# Tuning a Helical Minibinder Against a RidA Family Protein

The target belongs to the RidA/YER057c/UK114 protein family. Its binding site is a largely helical surface, flanked by loops, where hydrophobic side chains lie among charged ones. The binder is a 63-residue miniprotein that lays two helices against this surface. All structures and effects on binding described here are computed, not measured.

Target sequence: MNIQRMQTNDRLSGAVSFGELVFLSGQVPTNRSLDVAGQTIEVLAKIDSLLAEAGSDRNRLLSAQIWLKNIEQDFAAMNQEWINWLPQDCAPARATVEARLASGDVLVEIMVIAARAS

Starting binder: SNLSPREIRQLEQEIRALEAWARDDERQAAQARKDGDLEEAARLERRVARIELVIAGLEEMIQ

A model of the two together, with the target as the first chain:
């Protein structure tokens, strides 16, 4: 089984595949002026793009970790966009927690593990 | 803007993913209306509108 790395820089890879598993790095929005719903939509689109590059898709999620800057304020809006994005019967194992994120204007970060389609 | 060429390409890839998501939602909204599920159609149409706002914001960052 070979390790493949996608969107790699000096510190991390955007996606790493090992056999049938795909690991995405934590995704954060680029446009950080949006509210948490908008930031979540952008993050989920980044995840779609990386999954597609890795030969996967949102039907194949296995695990998700979600970090929120302000969980009490933002959980409901984030969770609504997450639910809207998921295909029927495809919810992964998930944890959602509060954390101080790398930049003060980042409201959400999402990291997923998925299965490759082939 | 102060974006590098790599950053611009990554934003363009992100916009394409959002466009694909919006097109899929539009297709599903049309099917939901055909099926008489007007609540689902309205939900999908509101999501398309929000996705388009996200796209517009990213496009402005590239310019």
């Amino acid at each position: 089984m070979n390790i493949q790395r996608m969107q790699t820089n000096d510190r991390l890879s955007g996606a790493v595949s090992f056999g049938e598993l795909v690991f995405l790095s934590g995704q954060v929005p680029t446009n950080r002026s949006l509210d948490v719903a908008g930031q979540t939509i952008e993050v989920l689109a980044k995840i779609d793009s990386l999954l597609a590059e890795a030969g996967s898709d949102r039907n194949r999620l296995l695990s998700a970790q979600i970090w929120l800057k302000n969980i009490e304020q933002d959980f409901a809006a984030m969770n609504q966009e997450w639910i809207n994005w998921l295909p029927q019967d495809c919810a992964p194992a998930r944890a959602t927690v509060e954390a101080r994120l790398a930049s003060g204007d980042v409201l959400v970060e999402i990291m997923v593990i998925a299965a490759r389609a082939s | 803007s102060n974006l590098s060429p790599r950053e611009i390409r990554q934003l363009e890839q992100e916009i394409r993913a959002l466009e694909a998501w919006a097109r899929d939602d539009e297709r599903q909204a049309a099917q939901a209306r055909k099926d008489g599920d007007l609540e689902e159609a309205a939900r999908l149409e509101r999501r398309v509108a929000r996705i388009e706002l996200v796209i517009a914001g990213l496009e402005e960052m590239i310019q």

Each mutant is made from the baseline, the best design so far, and compared with it. Residues belong to the binder unless identified as the target's.

## The middle of the two helices

The first mutant is W21H/R50Y/V54I/M61E. On helix 1, W21 rests against target I41, L44 and W85. On helix 2, R50 forms a salt bridge with target D35, V54 meets target L34, I41 and E42, and M61 covers target T30 and N31.

The mutant ranks worse. H21 hydrogen-bonds to target D48 and R58 but gives up the tryptophan's packing. Y50 replaces the salt bridge with a hydrogen bond, I54 adds target G38, and E61 loses target N31. The new polar contacts may not repay the lost hydrophobic burial, although no single change can be blamed.

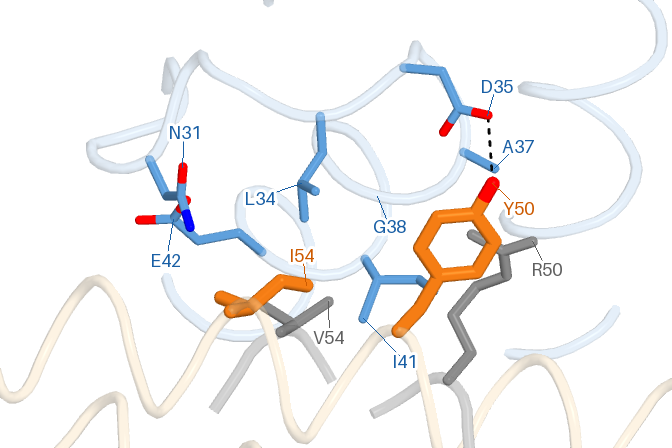
V54I and R50Y near target L34, D35 and I41, with old side chains gray, new ones orange and target residues blue. The close-ups each come from a single predicted structure, whose polar contacts are dashed; the description keeps to bonds found in a majority of the models.

W21Y alone replaces the tryptophan lying on target I41, L44 and W85. Predicted binding is stronger, and this becomes the baseline. Y21 packs against target I41 and A45 and hydrogen-bonds to target D48, W85 and the L44 backbone. Tyrosine probably suits this spot by pairing a ring for the nonpolar surface with a hydroxyl for its polar rim.

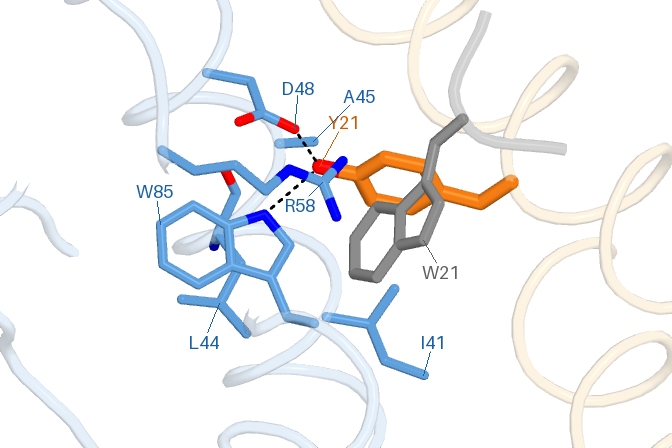
W21Y beside target I41, L44, D48 and W85.

L18I/Y21R changes that tyrosine together with L18, which also touches target I41 and A45. The mutant ranks far lower. I18 keeps the leucine's partners, whereas R21 loses the ring's contacts, bonds to the target N84 backbone and approaches target R58. Lost packing and repulsion between the arginines are plausible causes.

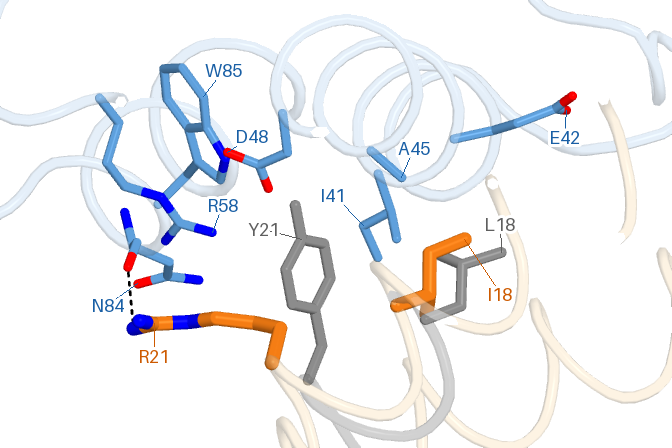
Y21R and L18I near target I41, A45, R58 and N84.

On helix 2, R47L removes an arginine that touches target N84 and forms a salt bridge with target E81. The mutant ranks about the same and is not kept. L47 still meets target N84, while Y21 trades its bonds to target D48 and W85 for one to the N84 backbone. The salt bridge appears dispensable, though a new one between E14 and target K46 may compensate.

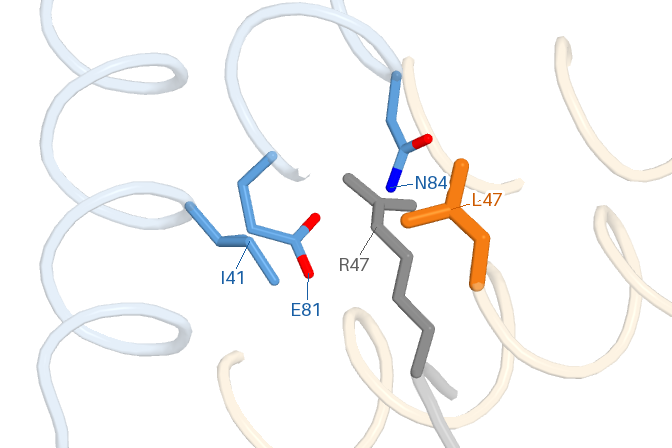
R47L beside target E81 and N84.

In R50M/G57N, the outgoing arginine pairs with target D35 and lies over target A37, G38 and I41, while the glycine only grazes target N31. This mutant is expected to be a much weaker binder. M50 retains target G38 and I41 but loses the salt bridge. N57 settles against target N31, which loses its contacts with M61 and the V54 backbone. Either the missing charge or crowding at the target loop could be responsible.

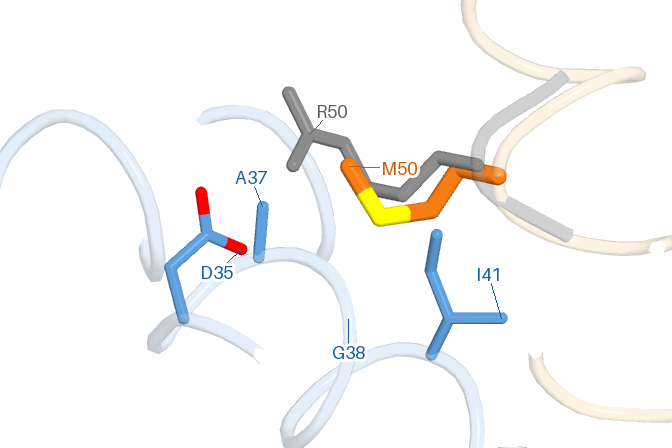
R50M near target D35, A37, G38 and I41.

## The start of helix 1 and the central face

R6V shortens a side chain that leans on target Q7. Predicted binding is essentially unchanged, and the baseline stands. V6 has no lasting contact with the target, which suggests that this peripheral interaction contributes little.

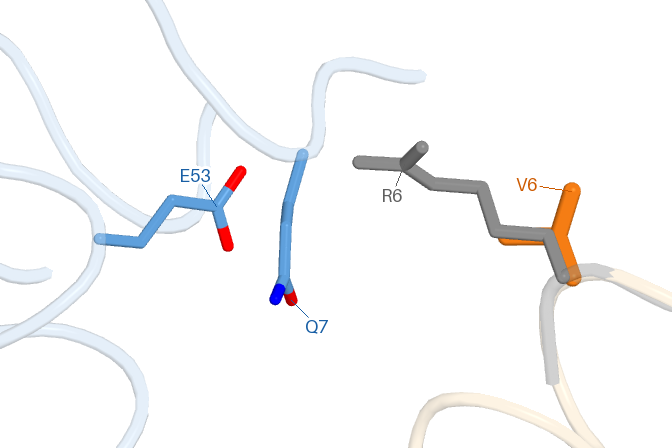
R6V with target Q7 and E53.

Q13H/E14G/Y21S/I51L involves both helices. Q13 brushes target S49, E14 lies against target E42 and K46, Y21 bonds to target D48 and W85, and I51 touches target I41.

The mutant underperforms by a wide margin in silico, and the binder shifts on the target. L51 still reaches target I41, but H13, G14 and S21 make no steady contact. Stripping large side chains from helix 1 probably leaves too little to hold it in place.

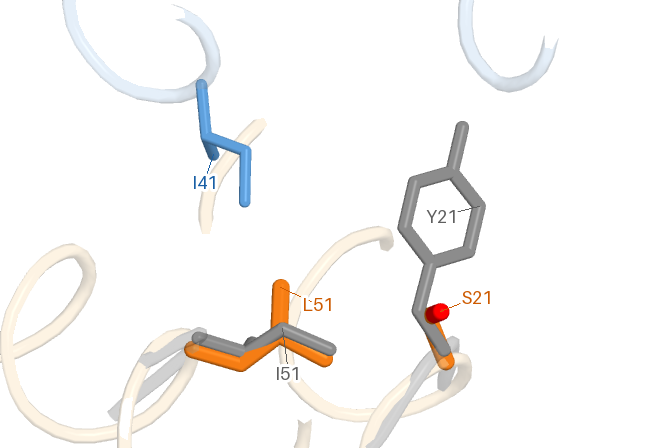
Y21S and I51L near target I41, with the old binder superimposed on the new pose.

Y21H/R47S/L53Q/V54I replaces the same tyrosine and part of the helix 2 face. There R47 meets target E81 and N84, L53 touches target L34, and V54 sits on target L34, G38 and E42.

The mutant ranks lower. H21 only skims target W85, S47 and Q53 disengage, and I54 contacts target L34 and I41. Smaller or more polar side chains seem to thin the interface, but their individual effects cannot be separated.

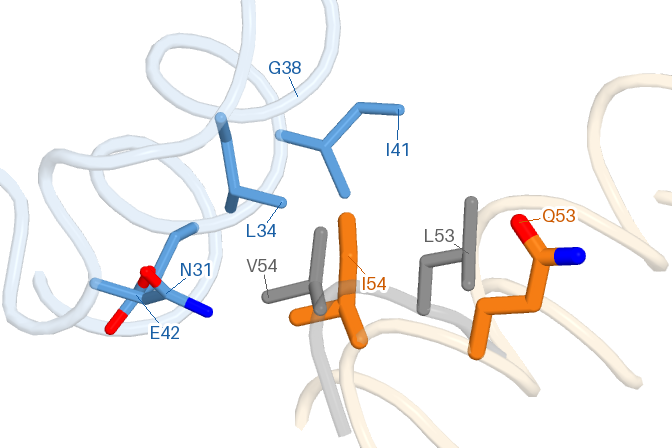
V54I and L53Q near target L34, G38, I41 and E42.

## Along helix 1 and its neighbors

Q10R/E14P replaces a glutamine hydrogen-bonded to target Q7 and a glutamate lying against target K46 and the like-charged E42. The mutant outperforms the baseline in silico, and both changes are carried forward. R10 rests on target Q7, and P14 fits against target A45, K46 and S49. Proline often destabilizes a helix, but here its compact, uncharged ring may improve the fit while relieving repulsion.

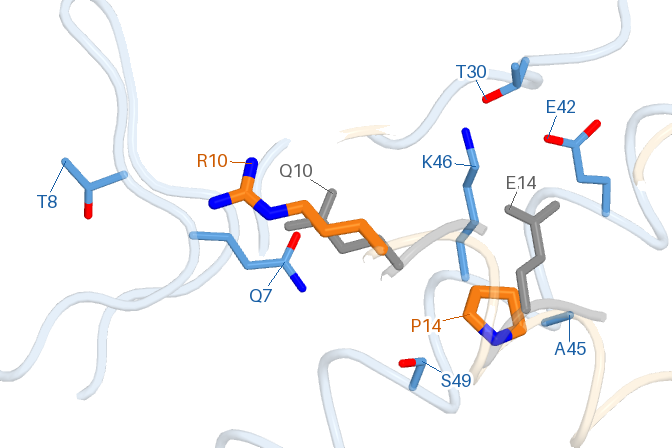
E14P and Q10R near target Q7, E42, A45, K46 and S49.

Next door, Q13G removes a side chain in glancing contact with target S49. The mutant ranks higher and becomes the baseline. G13 is just as marginal a contact, although R10 gains a hydrogen bond to the target T8 backbone. A small backbone adjustment is possible, but the local contacts do not explain the gain.

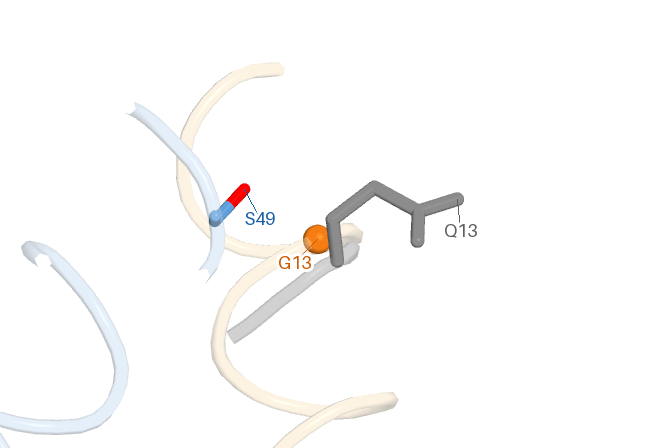
Q13G beside target S49.

In L3Y/L11V/Y21F/R47M, both leucines start on target T30, L3 from a loop and L11 from helix 1. Y21 engages target A45, D48 and W85, and R47 touches target N84.

Predicted binding is far weaker. V11 holds on to target T30, but Y3, F21 and M47 make only faint contacts. Phenylalanine has neither tyrosine's hydroxyl nor tryptophan's breadth, which may matter, though the accompanying changes could also contribute.

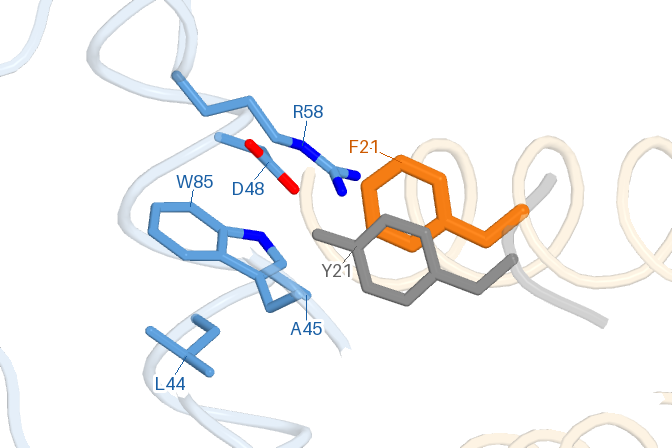
Y21F near target A45, D48, R58 and W85.

R6Q alters an arginine that now just reaches target T8. The mutant ranks level with the baseline and is not adopted. Q6 makes the same faint contact, consistent with a tolerant position at the edge of the interface.

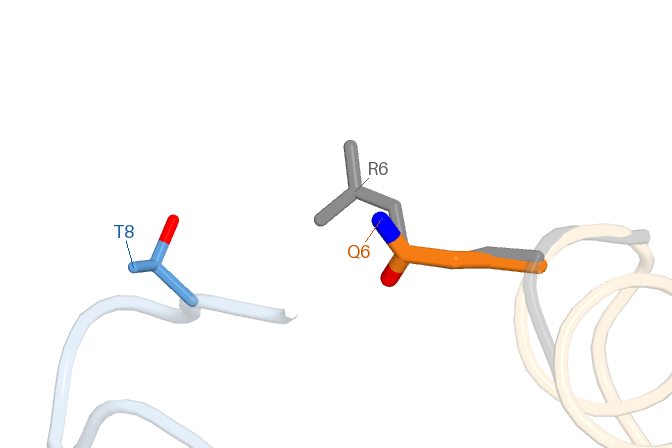
R6Q beside target T8.

Y21W restores tryptophan where tyrosine touches target A45 and bonds to target D48 and W85. Predicted binding is about the same, so Y21 stays. W21 again lies on target I41, L44 and W85, and its broader hydrophobic contact apparently offsets the lost hydrogen bonds. Tyrosine's earlier advantage thus seems to depend on the surrounding sequence.

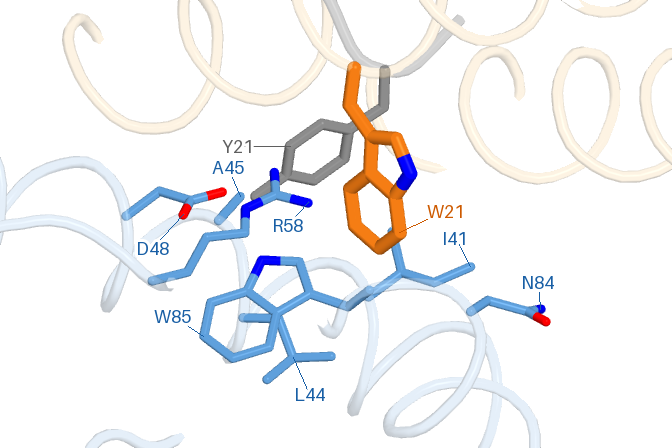
Y21W near target I41, L44, D48 and W85.

P14E returns glutamate to the spot where proline meets target A45, K46 and S49. The mutant ranks far worse. E14 again sits near target E42, and the contacts of L3 with target T30, R10 with the target T8 backbone and A17 with target A45 disappear. This single change isolates position 14, where charge repulsion and altered seating of the helix are both likely factors.

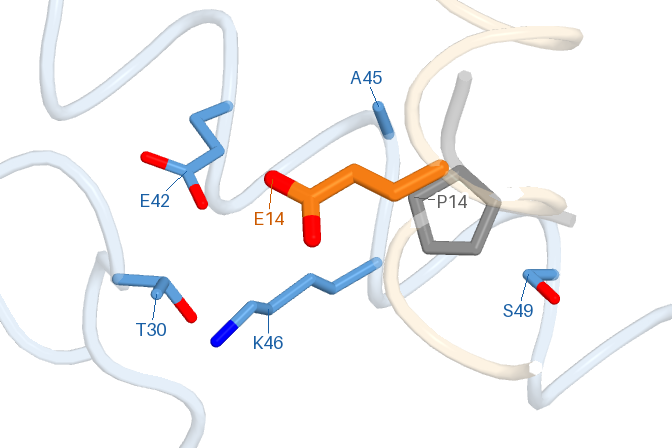
P14E near target E42, A45, K46 and S49.

L18E puts a carboxylate in place of the leucine on target I41 and A45. The mutant is expected to be a far weaker binder. E18 keeps only target A45. The probable cost is lost hydrophobic contact, together with the penalty for drawing a charge out of water without a partner.

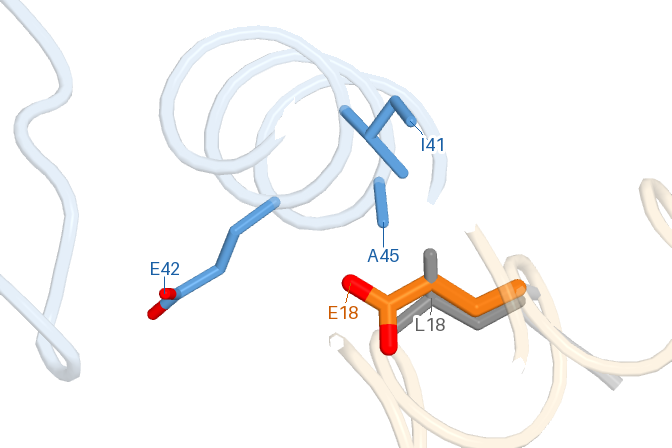
L18E beside target I41, E42 and A45.

R10Q/Y21W/K34R/R47L spans both helices. R10 contacts target Q7 and the T8 backbone, Y21 engages target A45, D48 and W85, and R47 rests on target N84. K34 has no stable partner on the target.

The mutant ranks better and becomes the baseline. W21 covers target I41, L44 and W85, L47 keeps target N84, and R43 gains a hydrogen bond to that asparagine. Q10 only grazes target Q7, and R34 stays out of contact. Y21W and R47L are each neutral alone in earlier mutants, so the gain may come from their combination or from the other changes. The contacts do not settle the question.

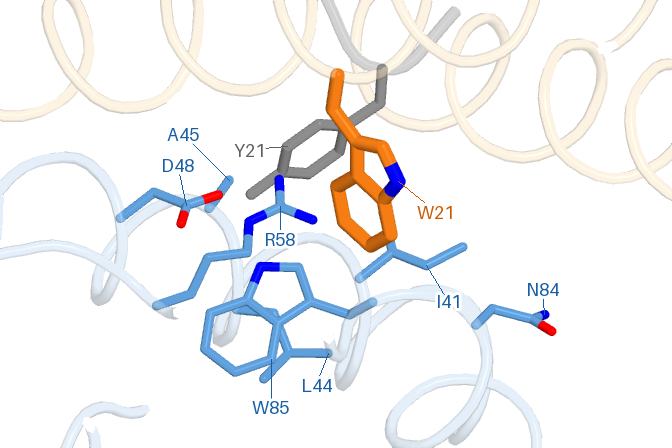
Y21W among target I41, L44, N84 and W85.

## The whole interface

This last baseline is the best design overall. It differs from the start by Q13G/E14P/K34R/R47L and ranks far better, and its interface is predicted with confidence.

Final binder: SNLSPREIRQLEGPIRALEAWARDDERQAAQARRDGDLEEAARLERLVARIELVIAGLEEMIQ

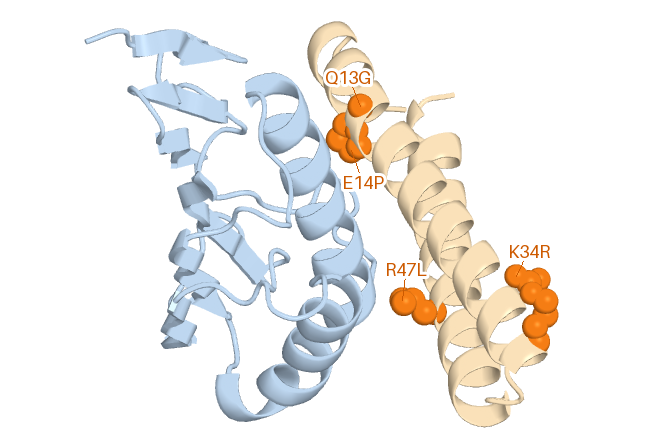
The final complex, with the target pale blue, the binder pale orange and side chains that differ from the start as orange spheres.

The predictions favor a nonpolar helix 1 face laid along the target helix that runs through I41, A45 and S49. Position 14 does much better with proline than with glutamate, and glycine is preferred to glutamine at 13. Position 18 calls for a hydrophobic side chain such as leucine. Position 21 takes tryptophan or tyrosine against target W85. Histidine, arginine, serine and phenylalanine there appear only in lower-ranking mutants, always alongside other changes.

On helix 2, the favored design places V54 over target L34, G38, I41 and E42, and L58 on target E42. M61 joins L3 and L11 at target T30, while R43 and L47 meet target N84. R50, which ends up paired with target E81, and the small G57 are best retained, although that evidence comes from changing them together. Position 6 is tolerant, and position 47 accepts arginine or leucine. Above all, the predictions argue against acidic side chains at 14 and 18, and against giving up central packing for small or polar residues.